Side-chain swaps in a minibinder against a pyridoxamine 5'-phosphate oxidase family protein

The target is a pyridoxamine 5'-phosphate oxidase family protein from Actinomycetota.

Target sequence: MVRTQANSEPTTERPDMEDYGVPSDLEGTLPWHWASERLVRNRNYWVVTADRSGRPHSMPVWGVWRPDVNDFWFSCSPKSRKARNVAQNPAYVVTVDDTVECVSVEGRARIVDVDTEATDLDDVVSSYLSKYWEDPTEHAEMEAFLRSHTVIAVTPERAFGVIERADEFSERATRWSW

Starting binder sequence: SDAEFNYRVLLRMVERGDERAVYELIFFLINHFGLAEGEDFEEARQIREVAAEILRELPAHRRRQ

Predicted structure:
């Protein structure tokens, strides 16, 4: 079985927002671990998928950000709009639900192949179960349920961090790229 | 079936009084199957019925505790 290679830590940049007082230098930017911590701890994520024509669809999901890999994984019914969209168009956005300490990740989604990605899937299922079901007595049954449904993985391409507080908005605005 | 499976899990949560887990699992199922979006395939319809039944039983089951 082949394990997915970890994505590199992203390059830290400034968003192109000089008209809003965002500096061009990197002093005061948010470190990647600030975003990664929020992606890990967040429980309900807004996700955006699109059909072949680019029509967007947005819905909250449960999911797992893997900080040692830098990717996002979630599960859904194979008959859902999210699954149908990903099959047609890999463009994807995932955001944390905090609109003051905002983290948004743009990337490409794929439907996970349970045979060739089994090791990564095992790790994700374990993390998913412990994150969302505190009582381990349900884990075996919920594991069987999750493994029988579609799993989607998202490889990041860019991320954004903004803090909506007066002294931090322009100074802290950060973009990350892979 | 997905409906039978999730009904048993939800009922166990109700029986032990874990109301928060019941609501969290129902929320997950709503989004997993696209119920809020109006998905109406067979499994989605069955899950909607399970969620509704569990939510109706929750207060009555707690009174028997």
């Amino acid at each position: 079985m082949v394990r997915t290679q970890a994505n590199s830590e992203p390059t830290t940049e400034r968003p192109d927002m000089e008209d809003y007082g965002v500096p061009s230098d990197l002093e005061g930017t948010l470190p990647w671990h600030w975003a990664s911590e929020r992606l890990v701890r967040n429980r309900n994520y807004w996700v955006v998928t699109a059909d072949r024509s680019g029509r967007p669809h947005s819905m909250p999901v449960w999911g797992v950000w893997r900080p040692d890999v830098n990717d996002f994984w979630f599960s859904c019914s194979p008959k859902s709009r999210k699954a149908r969209n990903v099959a047609q168009n890999p463009a994807y956005v995932v955001t944390v639900d905090d609109t003051v300490e905002c983290v948004s990740v743009e990337g490409r989604a794929r439907i996970v192949d349970v045979d060739t990605e089994a090791t990564d899937l095992d790790d994700v299922v374990s993390s998913y179960l412990s994150k969302y079901w505190e009582d381990p007595t349900e884990h075996a049954e919920m594991e069987a349920f999750l493994r029988s449904h579609t799993v989607i993985a998202v490889t990041p391409e860019r991320a954004f961090g903004v803090i909506e507080r007066a002294d931090e908005f322009s100074e802290r605005a950060t973009r990350w790229s892979w | 079936s997905d409906a039978e499976f999730n009904y048993r899990v939800l009922l166990r949560m109700v029986e032990r009084g874990d109301e928060r887990a019941v609501y969290e699992l129902i929320f997950f199922l709503i989004n997993h199957f696209g119920l809020a979006e109006g998905e109406d395939f067979e499994e989605a319809r069955q899950i909607r019925e399970v969620a509704a039944e569990i939510l109706r039983e929750l207060p009555a089951h707690r009174r028997r505790q």

All structures and binding effects described here are predicted by computation rather than measured in a laboratory.

1. The first trial swaps binder Arg16 to Gln, which our calculations indicate is neutral toward complex formation. Arg16, in the first helix, forms a salt bridge with target Glu138, whereas the shorter, uncharged glutamine finds no lasting partner on the target. This charge pair therefore appears dispensable. The starting sequence remains the working design, against which swaps are judged.

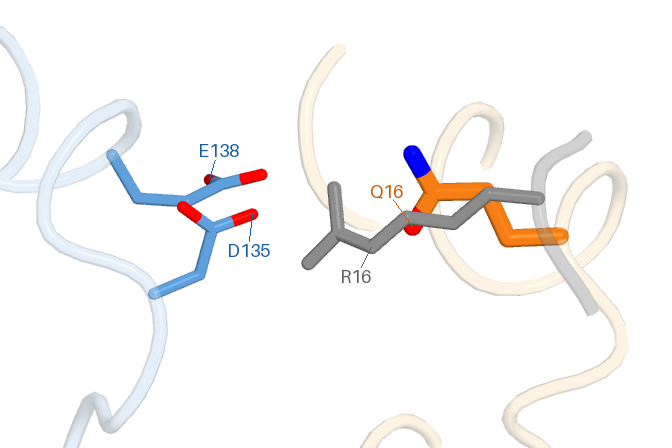
Binder Arg16 to Gln, with the old side chain in gray, the new one in orange, and target Asp135 and Glu138 in blue. The close-ups each come from a single predicted structure, whose polar contacts are dashed; a bond that most other predictions lack is treated as absent in the text.

2. With binder Glu39 to Asp, predicted engagement with the target remains steady. Either acid at this loop position hydrogen-bonds to the backbone of target Arg81 and forms a salt bridge with target Arg84, so the site seems to tolerate a shorter reach. Elsewhere, binder Arg8 gains a salt bridge with target Glu141, while binder His32 loses its hydrogen bond to target His149. Glu39 stays.

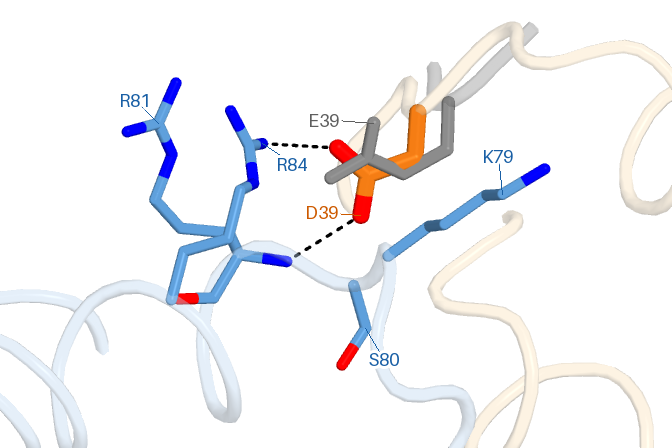
Binder Glu39 to Asp, beside target Lys79, Ser80, Arg81 and Arg84.

3. Once binder Phe28 is swapped to Trp, the binder is expected to grip about as tightly as the working design. Phe28, in the second helix, rests against target Trp62, Tyr128 and Phe145. The larger indole retains Trp62 and Phe145, reaches Met142 and Leu146, and hydrogen-bonds to Tyr128; binder Arg8 also pairs with target Glu141. This patch apparently accommodates a larger ring without rewarding it, and Phe28 is retained.

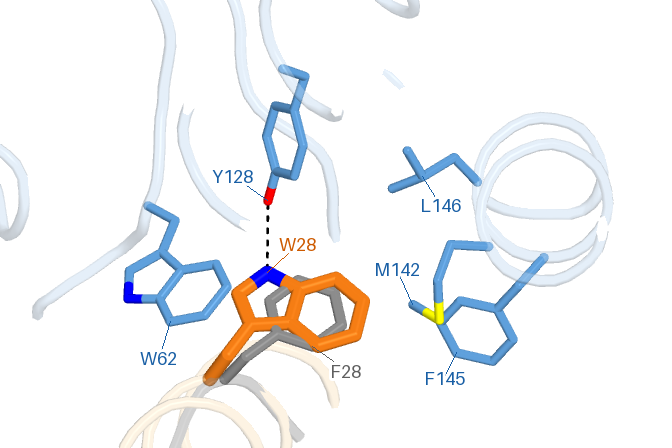
Binder Phe28 to Trp, among target Trp62, Tyr128, Met142, Phe145 and Leu146.

4. Introduced into the working design, His32 to Phe boosts predicted binding. Both rings at this second-helix position lie against target Ser75, Cys76, Ser77, Phe145 and His149, and both residues make a backbone-to-backbone hydrogen bond with Ser77. Phenylalanine gives up the histidine's hydrogen bond to target His149, which suggests that a nonpolar ring is worth more here than that polar link. Phe32 is carried forward.

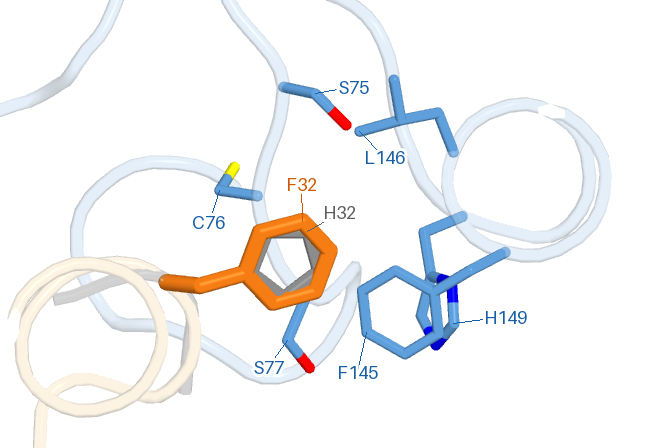
Binder His32 to Phe, with target Ser75, Cys76, Ser77, Phe145 and His149.

5. For binder Asp2 to Asn, the computed verdict is inconsequential. Near the start of the first helix, Asp2 touches target Phe145 and hydrogen-bonds to target His149; the neutral amide keeps only the Phe145 contact. Binder Phe33 and Glu43 pick up contacts with His149, and binder Asn31 meets target Met59. Meanwhile, binder Phe5 leaves Phe145, and the salt bridges from binder Arg12 to target Glu141 and binder Arg16 to target Glu138 lapse. These shifts may offset one another. Asp2 stays.

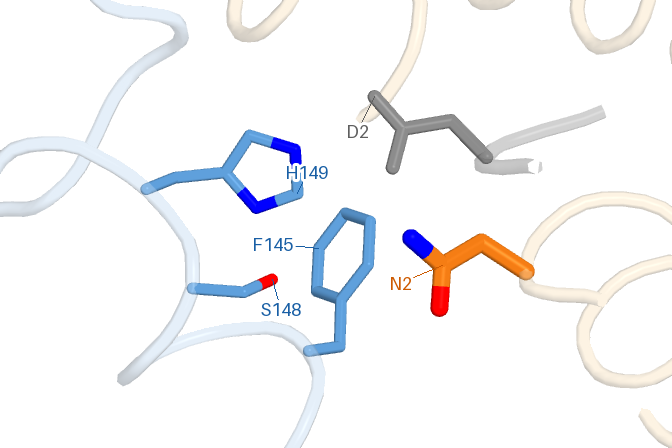
Binder Asp2 to Asn, near target Phe145, Ser148 and His149.

6. Our calculations indicate that binder Phe28 to Ile strongly disfavors complex formation. In the working design, the phenyl ring contacts target Trp62 and Phe145. The isoleucine variant cannot be placed reliably on the target, so its contacts are unknown. Since tryptophan is tolerated, the position probably needs a broad aromatic face, which a branched aliphatic chain cannot supply despite being hydrophobic. The working design keeps Phe28.

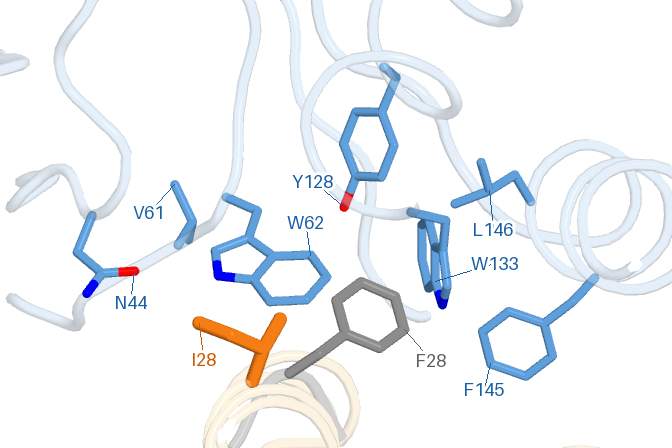
Binder Phe28 to Ile, with target Trp62, Tyr128, Trp133, Phe145 and Leu146.

7. With binder Phe32 to Asn, predicted engagement fades sharply. The swap removes the ring that sits between the target's Ser75 to Ser77 segment and its Phe145 and His149, and no dependable bound arrangement emerges. Asparagine could in principle make the same backbone hydrogen bond, so the likelier cause is lost side-chain packing. That reading fits the order of phenylalanine, then histidine, then the small polar amide. Phe32 stays.

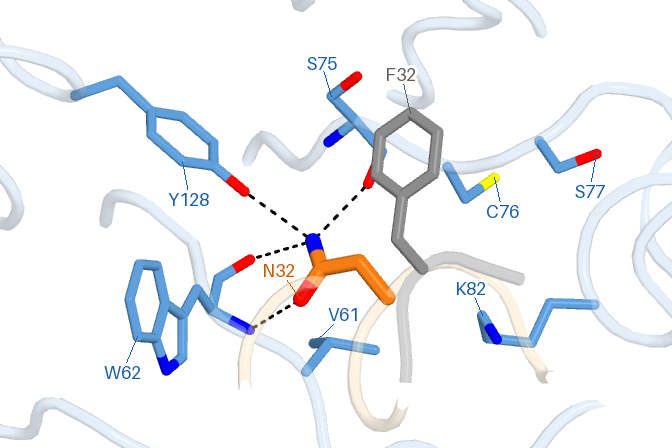
Binder Phe32 to Asn, with target Trp62, Ser75, Cys76, Ser77 and Lys82.

8. Once binder Phe5 is swapped to Val, the binder is expected to grip more tightly than the working design. Phe5, in the first helix, contacts target Glu141, Met142 and Phe145, whereas valine reaches only Glu141. However, binder Val9 now settles against target Glu138 and Met142, and binder Glu37 gains a salt bridge with target Lys82. A smaller side chain may let the first helix sit better against the target helix opposite. Val5 joins Phe32 in the working design.

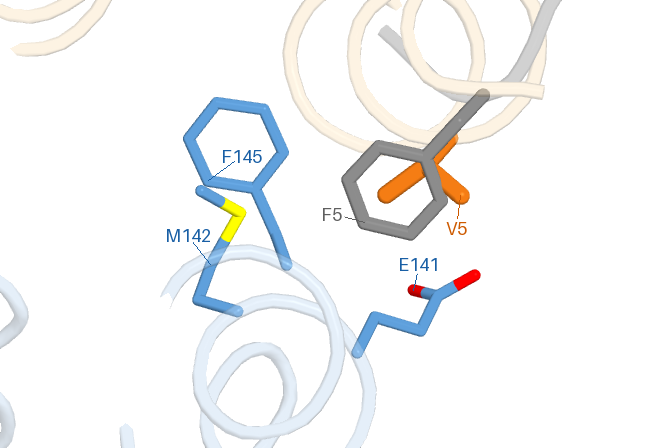
Binder Phe5 to Val, beside target Glu141, Met142 and Phe145.

9. Placed in the working design, Asp2 to His impairs predicted binding. Histidine still touches target Phe145, but it leans on His149 and hydrogen-bonds to Ser148 instead. Binder Glu43 trades its salt bridge with target Lys79 for a hydrogen bond to His149. In the binder's loop, Glu37 loses its bridge to target Lys82, and Glu39 its bond to the backbone of target Arg81. Because asparagine also forfeits the His149 bond without penalty, the ring's bulk and these wider shifts are the more plausible cause. Asp2 is retained.

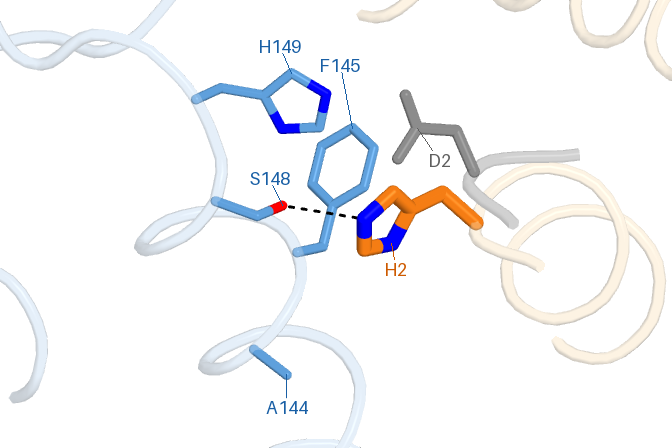
Binder Asp2 to His, near target Ala144, Phe145, Ser148 and His149.

10. For binder Leu25 to His, the computed verdict is strongly beneficial. Leu25, in the second helix, only grazes target Trp62 and Trp133. Histidine hydrogen-bonds to Trp133 and fits against both it and target Met142. Nearby, binder Phe28 extends its contacts to target Tyr128, Trp133 and Met142, although binder Glu37 loses its salt bridge with target Lys82. The flat, polar ring seems both to anchor itself and to help seat its aromatic neighbor. His25 is carried forward.

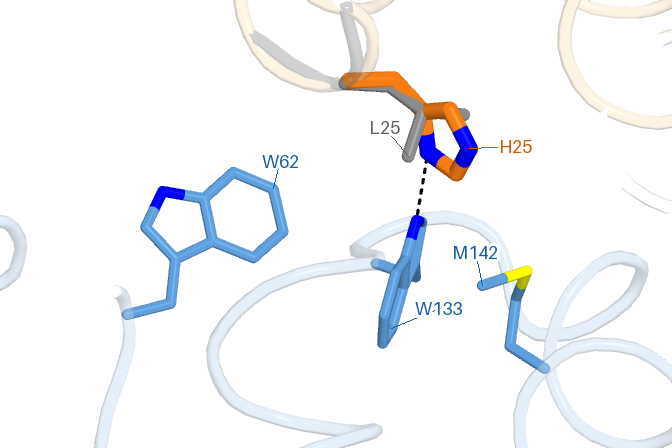
Binder Leu25 to His, with target Trp62, Trp133 and Met142.

11. Our calculations indicate that binder His25 to Ile greatly disfavors complex formation. Isoleucine still touches target Trp133, but it cannot hydrogen-bond through its side chain and misses target Met142. Binder Phe28 withdraws from target Tyr128 and Met142, and binder Arg16 no longer rests on target Asp135. A new hydrogen bond from binder Asn31 to the backbone of target Pro60 evidently does not compensate. With leucine and isoleucine both far behind histidine, hydrophobicity alone appears insufficient here. His25 stays.

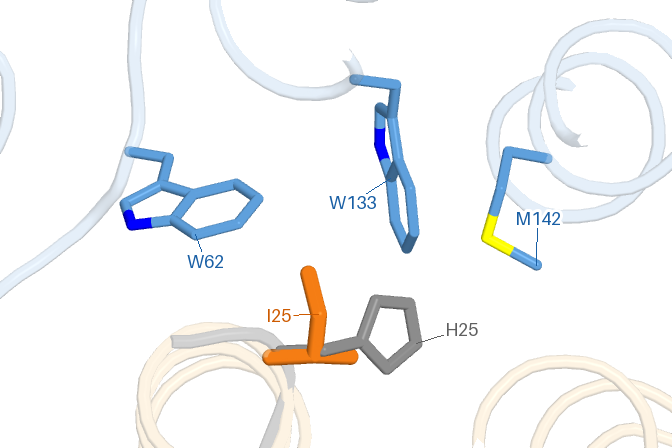
Binder His25 to Ile, with target Trp62, Trp133 and Met142.

12. When binder Glu39 to Asp is tried in the present working design, predicted engagement again holds steady. Aspartate keeps the salt bridge with target Arg84 but this time loses the hydrogen bond to the backbone of target Arg81. Binder Glu37 also moves its packing from target Met59 to Arg81. Either acid seems adequate, perhaps because both preserve the charge pair. Glu39 is retained.

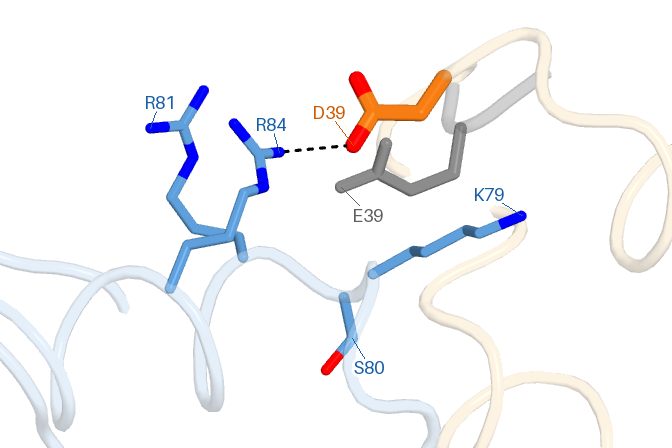
Binder Glu39 to Asp, alongside target Lys79, Ser80, Arg81 and Arg84.

13. Once binder Glu24 is swapped to Arg, the expected grip is about as tight as that of the working design. Both side chains at this second-helix position lie against target Trp62. Arginine also contacts target Arg43, bringing like charges close together. Added packing may balance the repulsion, or charge may simply matter little at this spot. Glu24 stays.

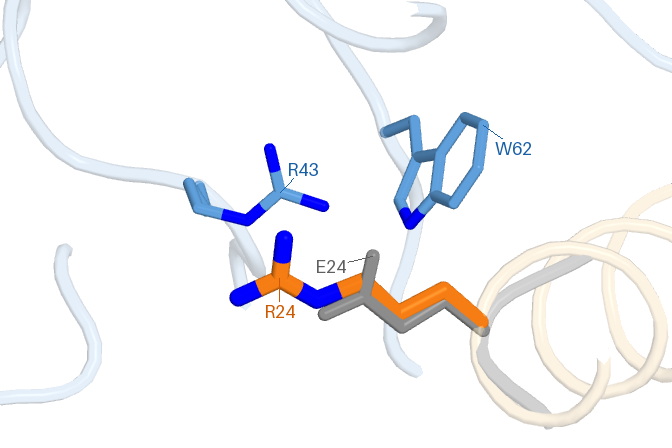
Binder Glu24 to Arg, near target Arg43 and Trp62.

14. Swapped into the working design, Phe27 to Arg leaves predicted binding essentially unaltered. Phe27, in the second helix, rests on target Pro60, while arginine gives up that contact and only brushes target Asn44. Aromatic rings often pack well on proline, but this pairing seems to contribute little, and the contacts do not show why. Phe27 is retained.

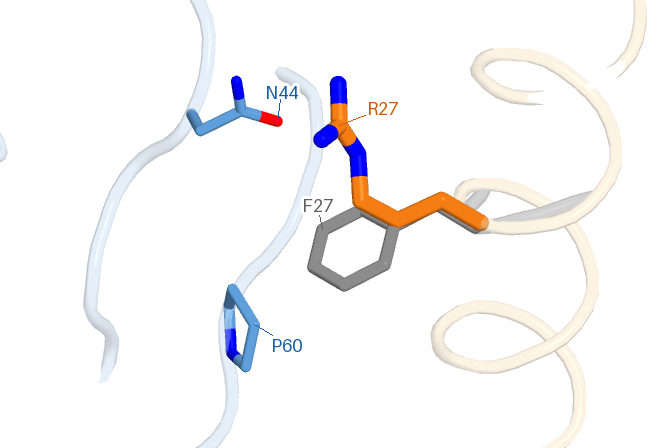
Binder Phe27 to Arg, beside target Asn44 and Pro60.

15. For binder Glu37 to Asp, the computed verdict is inconsequential. Both acids at this loop position touch target His57 and hydrogen-bond to it. The shorter aspartate no longer reaches target Met59, but binder Asn31 takes up contact with that residue, which may cover the loss. The working design keeps Glu37.

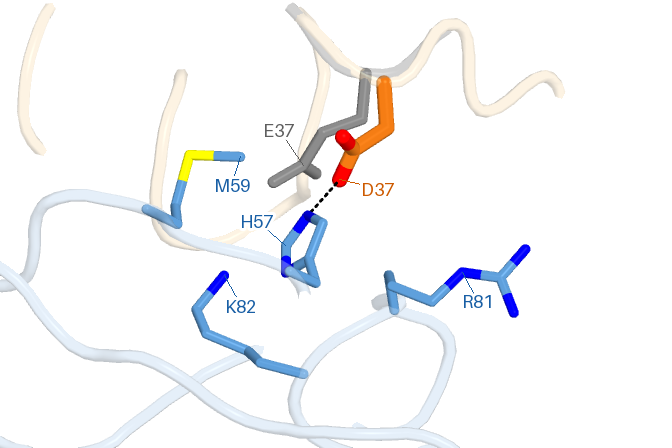
Binder Glu37 to Asp, with target His57, Met59, Arg81 and Lys82.

The best design overall combines Phe5 to Val, Leu25 to His and His32 to Phe. It is predicted to bind far better than the starting sequence, and its interface is modelled with confidence.

Final binder sequence: SDAEVNYRVLLRMVERGDERAVYEHIFFLINFFGLAEGEDFEEARQIREVAAEILRELPAHRRRQ

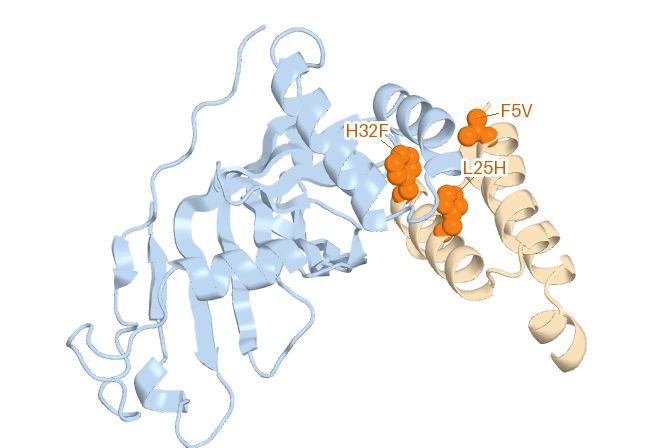
The whole final complex, with the target in pale blue, the binder in pale orange, and the side chains that differ from the start as orange spheres.

The predictions favor an interface built on ring-bearing side chains in the binder's second helix. Position 25 does best with histidine, which packs against target Trp133 and Met142 and hydrogen-bonds to the former. Position 28 calls for an aromatic residue facing target Trp62, Tyr128 and Phe145, with phenylalanine and tryptophan about equal where compared. Position 32 prefers phenylalanine to histidine beside target Ser77, Phe145 and His149. In the first helix, compact valine is favored over phenylalanine at position 5.

Around this core, binder Arg8, Arg12 and Arg16 face the target's acidic Asp135, Glu138 and Glu141, while binder Glu37, Glu39 and Glu43 meet target His57, Arg84 and Lys79, respectively. Where tested singly, the surrounding positions are fairly forgiving: either acid serves at 37 and 39, glutamine at 16, asparagine at 2, and arginine at 24 or 27. The choices predicted to weaken binding, and so to be avoided, are histidine at position 2 and, above all, leucine or isoleucine at 25, isoleucine at 28 and asparagine at 32.